# Minibinder variants against an ADF-H domain-containing protein

The target was an ADF-H domain-containing protein.

Target sequence: MVSQEKANLLKKENKMSISVVKLHPDCVAIFNEFKGNANKPTHDFLTMKLDGVNIVPDLCPPIGTSSEDPRFGDKEHPAFDHMVSHLIEKGSGYAFYIFRYDKGNGHPSKLVFYTYVDDNGPAKTKMAITSSKQVVEKGCPGFSLKIQANCKEDLSYKVGLDLVLERP

Starting minibinder: SELDEIIDYGMQYGKDFFRYAREYVLNLKKEGENELADRIISVLRLLKEKGPNYEKVQKFMEVFFPIAVSPPEEYDAIFKELEKIANQ

The predicted pose of the binder on its target:
């Protein structure tokens, strides 16, 4: 594959033996299940975290029966708020959320990939999360939009929804 | 300072990269890792002198950020690649 060929060329040219961040297979499995159930969601959101040199699953809460996410608009969004509170508490991470909205003639949805890095957090963490997001993007493809967030304001539901609505 | 000048110049080509690189250098100095900090400043100076652009800064970032997860024996290879990219 192309990425293996590129990796081999880098090793040959530079004699690099650097540690590379790896995406845990459970991330891929959970992501594919999460994405594949966009029409009948089974989980509120999916987060992943960096644990040493591995990106591993973090939270993937089952869909809440009492917290039916308002799929149409920005009134109440308890699943999204839970995801945001978690990312803020951890200071960094990756997240996938499916926005569901009304566009006049149906109930479309968009899978969004968030990378959250607290701008005030440790530089080493910010560099590690930023350098590793390509690993998530390559292993978890098919999202409609990616959002880099550096503060709580960047994680607002309205910001995300507005960006989703701007897409065709 | 020289670092501030390099960072201010580079921000137009890669805001996140230069912000995080600056912060990392300052933390290394605070921790007494002056040799590594000076190596980073030297390669950033080279990048500025050779003329950054968005593509070059993107390539630079992809090689630079792994320092955060790399053991020290990998640094010589990383810095050699950074110099190569800066000179492109």
């Amino acid at each position: 594959m192309v990425s293996q060929e590129k990796a081999n060329l880098l090793k040959k040219e530079n004699k690099m033996s650097i540690s590379v961040v790896k995406l845990h297979p459970d991330c891929v499995a959970i992501f594919n299940e999460f994405k594949g159930n966009a029409n009948k969601p089974t989980h509120d959101f999916l987060t992943m975290k960096l644990d040493g040199v591995n990106i591993v699953p973090d939270l993937c809460p089952p869909i809440g029966t009492s917290s039916e996410d308002p799929r149409f608009g920005d009134k109440e969004h308890p699943a999204f708020d839970h995801m945001v509170s978690h990312l803020i508490e951890k200071g960094s991470g990756y997240a996938f959320y499916i926005f569901r909205y009304d566009k006049g003639n149906g109930h479309p949805s968009k899978l969004v990939f968030y990378t959250y890095v607290d701008d005030n957090g440790p530089a080493k963490t910010k560099m590690a999360i930023t350098s590793s997001k390509q690993v998530v993007e390559k292993g978890c493809p098919g999202f409609s939009l990616k959002i880099q967030a550096n503060c709580k304001e960047d994680l607002s539901y309205k910001v995300g929804l507005d960006l989703v609505l701007e897409r065709p | 300072s020289e670092l501030d000048e390099i960072i201010d110049y580079g921000m137009q080509y890669g805001k996140d990269f230069f912000r995080y690189a600056r912060e990392y250098v300052l933390n290394l100095k605070k921790e007494g890792e002056n040799e590594l900090a000076d190596r980073i400043i030297s390669v950033l100076r080279l990048l500025k002198e050779k003329g950054p652009n968005y593509e070059k800064v993107q390539k630079f970032m992809e090689v630079f950020f792994p320092i955060a997860v790399s053991p020290p024996e990998e640094y010589d290879a990383i810095f050699k690649e950074l110099e190569k990219i800066a000179n492109q």

All structures and binding effects described here were computed, and none was measured.

## Helices 2 and 4 around target M127

The first mutant carried Y24→W in binder helix 2, where the tyrosine lay against target M127. Predicted binding was essentially unchanged. The tryptophan kept that contact and reached target K124, but the extra surface apparently added little.

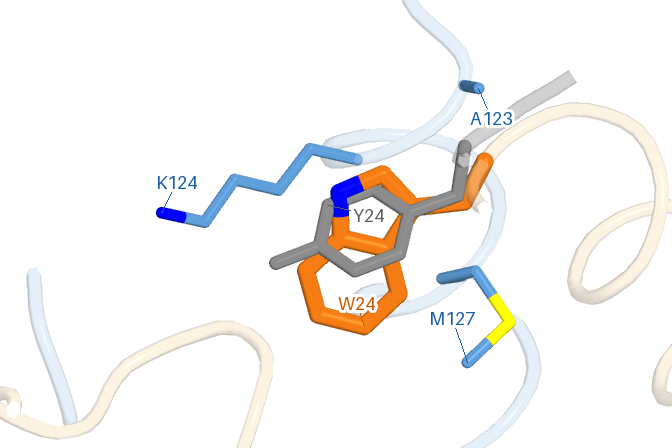
Y24→W beside target A123, K124 and M127, with the old side chain gray, the new one orange and target residues blue. Each close-up shows one of several predicted models, with close polar atoms joined by dashes; the text counts only contacts that most of the models share.

Y20→W + E62→L replaced a tyrosine that touched target K126 and hydrogen-bonded to N150, and a helix 4 glutamate that grazed target Q134. The pair came out level with the start. In a shifted pose, W20 met target M127, T130 and S131, while L62 found no steady partner. Two salt bridges were lost, perhaps offsetting the new packing.

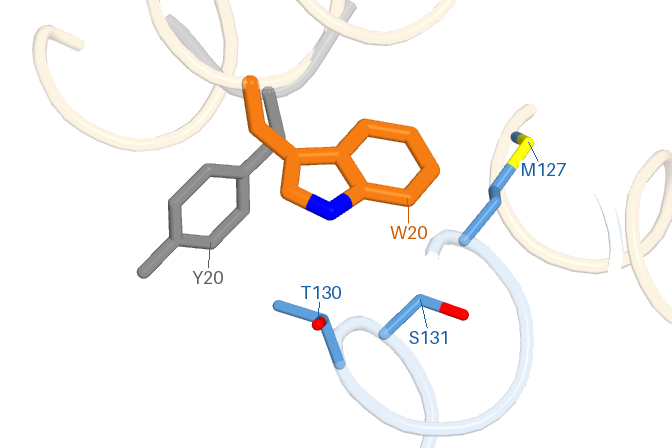
Y20→W near target M127, T130 and S131, with the old binder superimposed on the new pose.

F64→I removed a helix 4 ring that rested on target M127. The calculation showed no preference. Isoleucine made no consistent target contact, but binder F17 now met M127 and may have compensated.

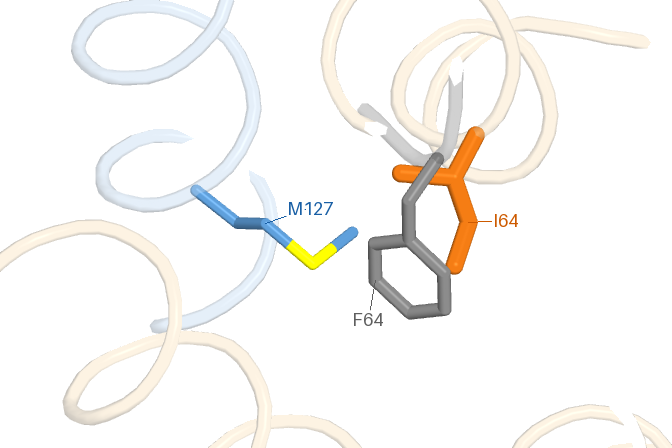
F64→I beside target M127.

R19→Y replaced the helix 2 arginine that formed a salt bridge with target D119. This mutant was a poorer predicted binder. It could not be placed reliably on the target, so loss of the charge pair was only a plausible cause.

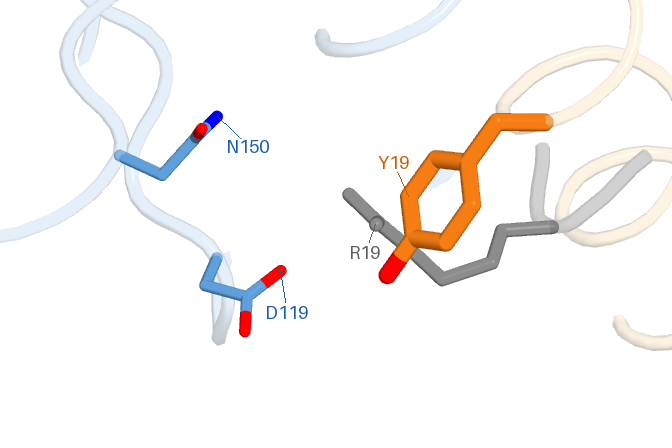
R19→Y near target D119 and N150.

In E23→V + F65→Q, the glutamate had touched target A123 and paired with K126, while the phenylalanine had covered target M127, T130 and S131. Predicted binding stayed about the same. The binder shifted, setting V23 against target M127 and Q65 against S131. Repacking may have balanced the lost polar links to target D119, K126 and N150.

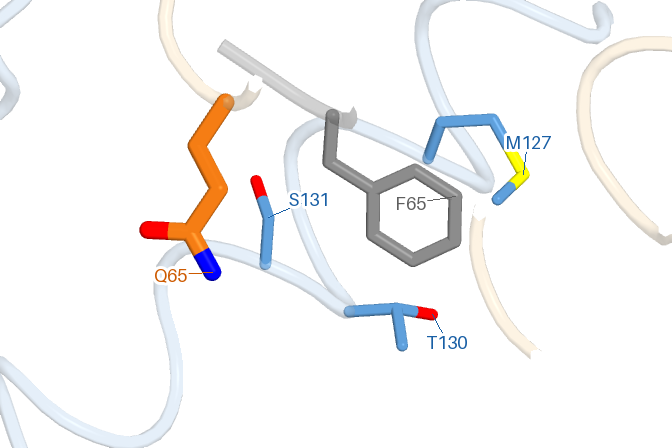
F65→Q beside target M127, T130 and S131.

## Helix 4 and the surface near target V21

V69→T put a hydroxyl in place of a methyl group on a side chain touching target V21. It was predicted to impair binding. No dependable pose emerged, although a polar group would plausibly be costly against a hydrophobic neighbor.

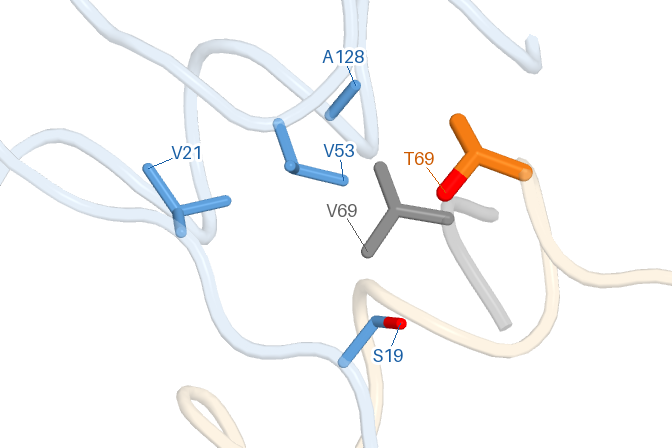
V69→T among target S19, V21, V53 and A128.

E62→L + F65→V, still on the starting design, changed the glutamate skimming target Q134 and the ring over M127, T130 and S131. This mutant came out far ahead in the prediction and became the best design so far. The pose moved, with L62 nestling against target V21, Q134 and V135, and V65 against target V21 and A128. Since L62 had brought no gain alongside W20, the smaller residue at 65 may have let it reach this largely hydrophobic patch, but neither replacement was tested alone.

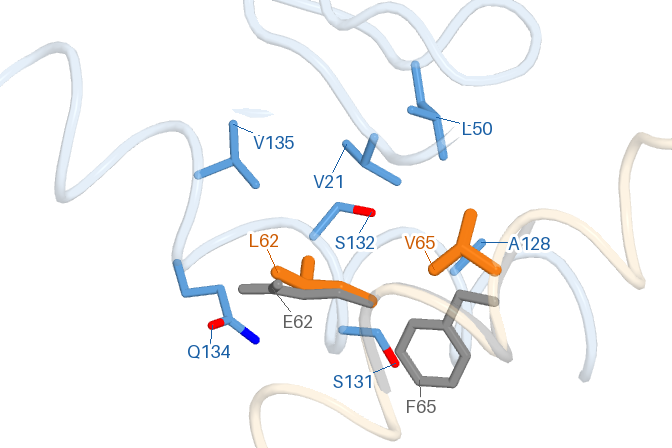
E62→L + F65→V near target V21, A128, Q134 and V135, with the old binder superimposed on the new pose.

On this background, F17→I + V69→Q altered residues that now touched target M127 and G52, respectively. The calculation disfavored the pair. I17 moved to target T130 and S131, Q69 made only glancing contacts, and binder M61 lost its packing against S131. Either replacement could have loosened the fit.

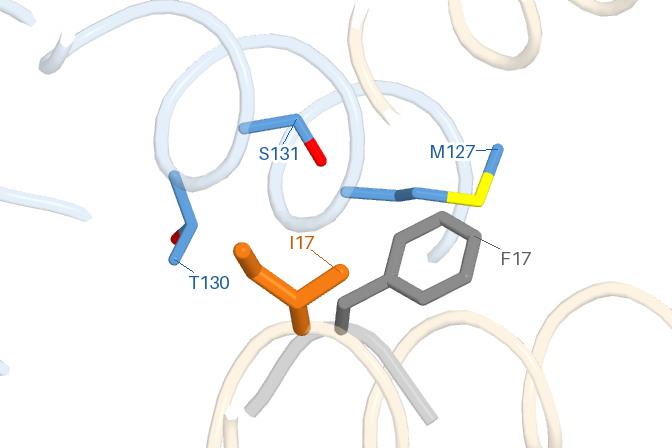
F17→I beside target M127, T130 and S131.

## The target helix from K124 to A128

F64→R introduced a charge where the phenylalanine leaned on target M127. The mutant was expected to be a much weaker binder than the best design so far. Arginine scarcely reached M127, and binder L62 lost target V135. Since isoleucine had been tolerated earlier, a charge in hydrophobic surroundings was a likelier cause than the missing ring.

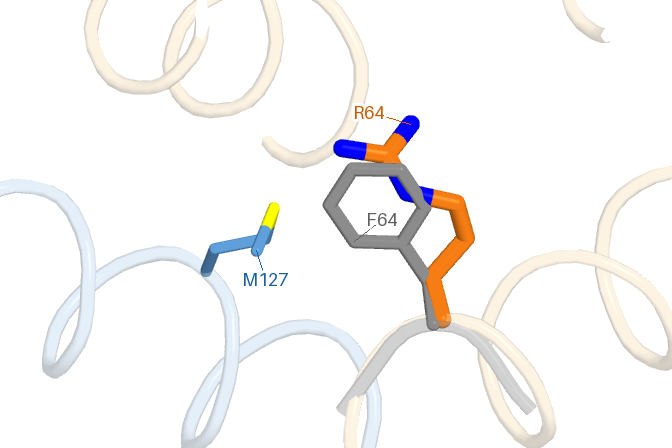
F64→R beside target M127.

A21→W + A68→Q enlarged two alanines, the first brushing target M127 and the second touching K124. The pair came out behind in the prediction. W21 settled against M127 and Q68 stayed on K124, so the contacts did not explain the decline or single out either replacement.

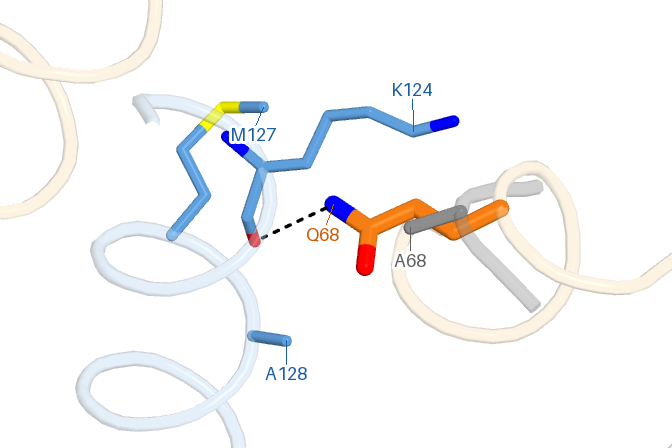
A68→Q near target K124, M127 and A128.

A68→L changed only the alanine against target K124. It was predicted to improve binding and was carried forward. Leucine spanned target K124, M127 and A128, and binder A21 closed onto M127, although Y20 left target T130. The larger nonpolar side chain probably filled space that alanine had left open.

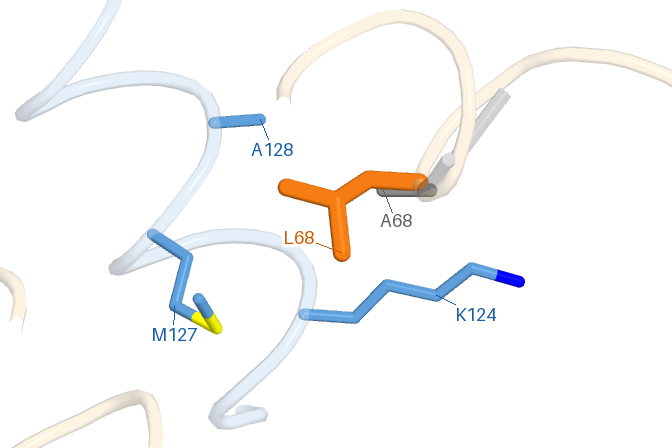
A68→L near target K124, M127 and A128.

## Charged positions on helices 5 and 2

E81→Y replaced a helix 5 glutamate lying against target I18. Predicted binding held level, and the replacement was not kept. Tyrosine also reached target M16, suggesting that more contact here was worth little.

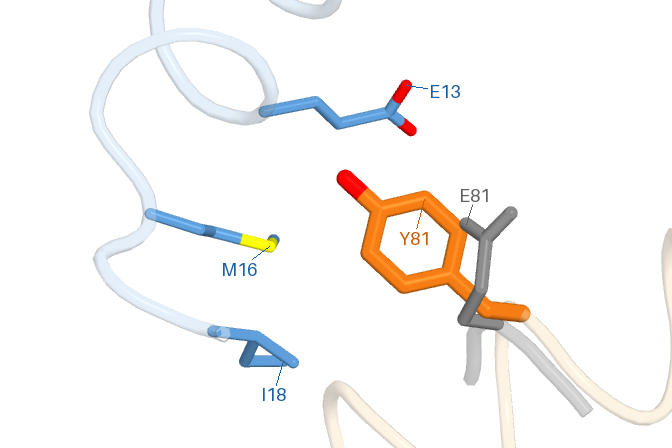
E81→Y near target E13, M16 and I18.

R19→K + E23→A changed both helix 2 salt-bridge residues, the partners of target D119 and K126. The result was a poorer predicted binder. Lysine retained the charge but held no steady contact, and alanine only grazed target A123. Losing both bridges was the likely cost, although earlier mutants with shifted poses had absorbed that loss.

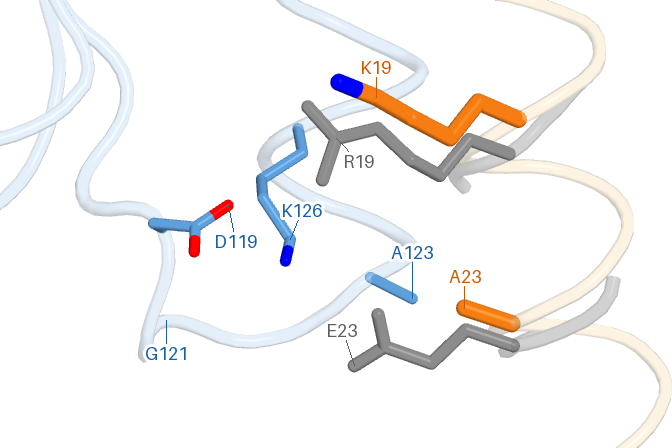
R19→K + E23→A near target D119, G121, A123 and K126.

## Helix 2 opposite target M127

F17→W enlarged a ring that sat on target M127. The calculation favored it, making this the best design so far. Tryptophan kept M127, added target T130 and hydrogen-bonded to S131, while binder M61 gave up T130. The indole probably suited this partly polar surface because it offered both a broad face and an NH donor.

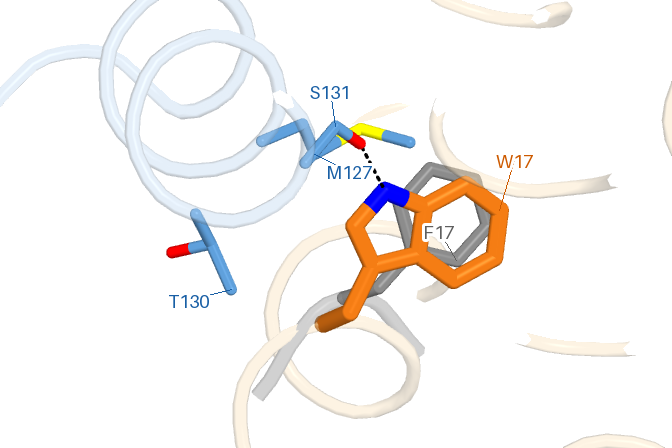
F17→W beside target M127, T130 and S131.

## Along helices 5 and 4

K80→R changed a helix 5 lysine with no persistent target contact. The prediction hardly moved. Arginine likewise found no partner, presumably explaining the indifference.

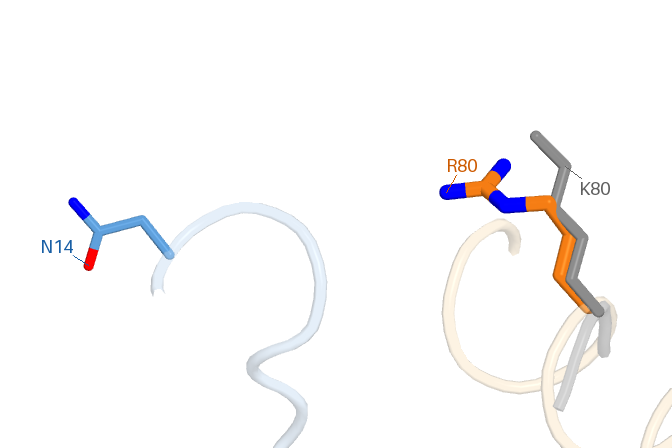
K80→R with target N14.

F64→M exchanged the ring on target M127 for a flexible nonpolar chain. The mutant was expected to bind about as well as the best design so far. Methionine only skimmed M127, again suggesting that hydrophobic character mattered more here than that particular contact.

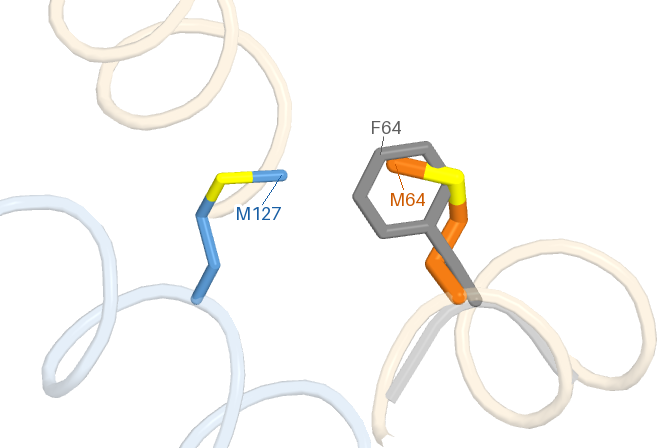
F64→M beside target M127.

A21→T + L62→I altered the helix 2 alanine on target M127 and the leucine against target V21, Q134 and V135. The pair was neither favored nor disfavored. T21 kept M127, while I62 held V21 and V135 and traded Q134 for target S132, apparently preserving the hydrophobic fit.

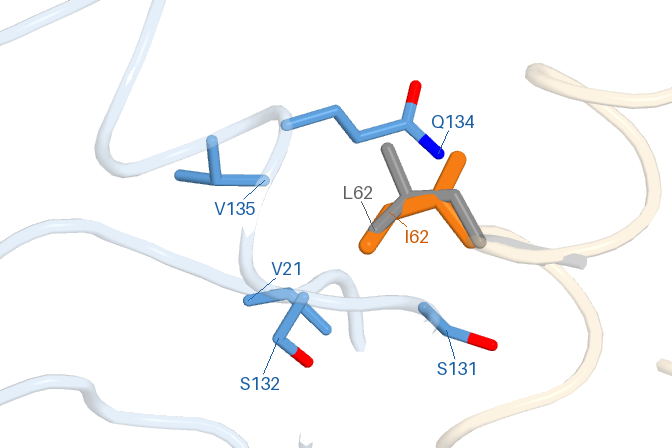
L62→I among target V21, S131, S132, Q134 and V135.

Q58→E added a charge to a residue whose backbone hydrogen-bonded to target Q134. Predicted binding was much the same. The bond survived, as was reasonable for an interaction made by the main chain.

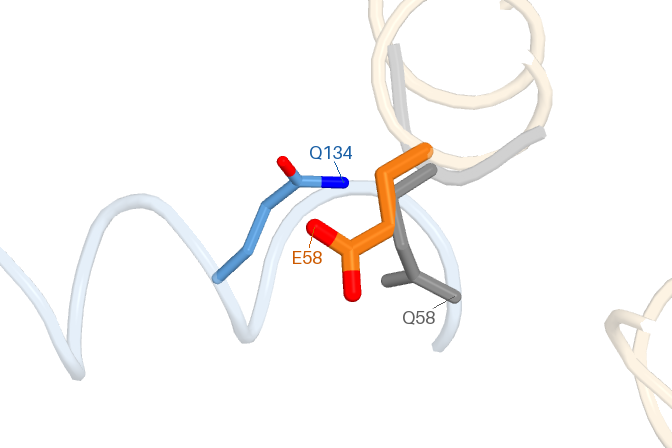
Q58→E beside target Q134.

## The whole interface

The best design overall carried F17→W + E62→L + F65→V + A68→L. It was a far better predicted binder than the start, with a confidently modelled interface.

Final sequence: SELDEIIDYGMQYGKDWFRYAREYVLNLKKEGENELADRIISVLRLLKEKGPNYEKVQKFMLVFVPILVSPPEEYDAIFKELEKIANQ

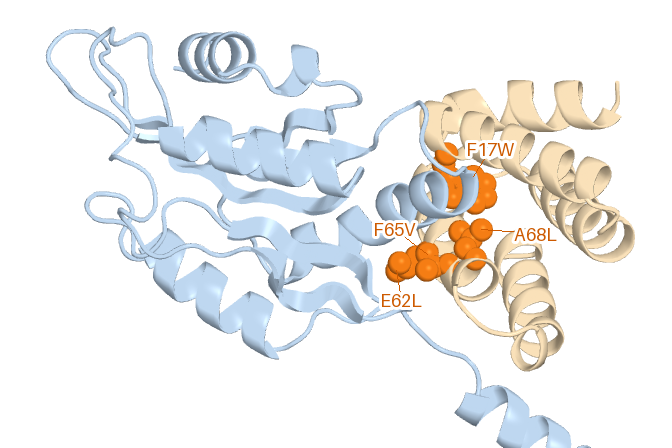
The final complex, with the target pale blue, the binder pale orange and side chains that differ from the start as orange spheres.

The predictions favored a binder that surrounded target M127 and extended nonpolar contacts toward target V21, A128 and V135. On helix 4, that meant leucine or isoleucine at 62 together with valine at 65, leucine at 68, valine at 69, and a hydrophobic residue, not necessarily aromatic, at 64. On helix 2, it meant tryptophan at 17, with aromatic residues retained at 20 and 24, and R19 and E23 pairing with target D119 and K126.

The calculations argued most strongly against arginine at 64. They also disfavored polar residues at 69, giving up the salt bridges without compensating contacts, and the combination of tryptophan at 21 with glutamine at 68. The replacements tried at binder positions 24, 58, 80 and 81 offered no predicted gain.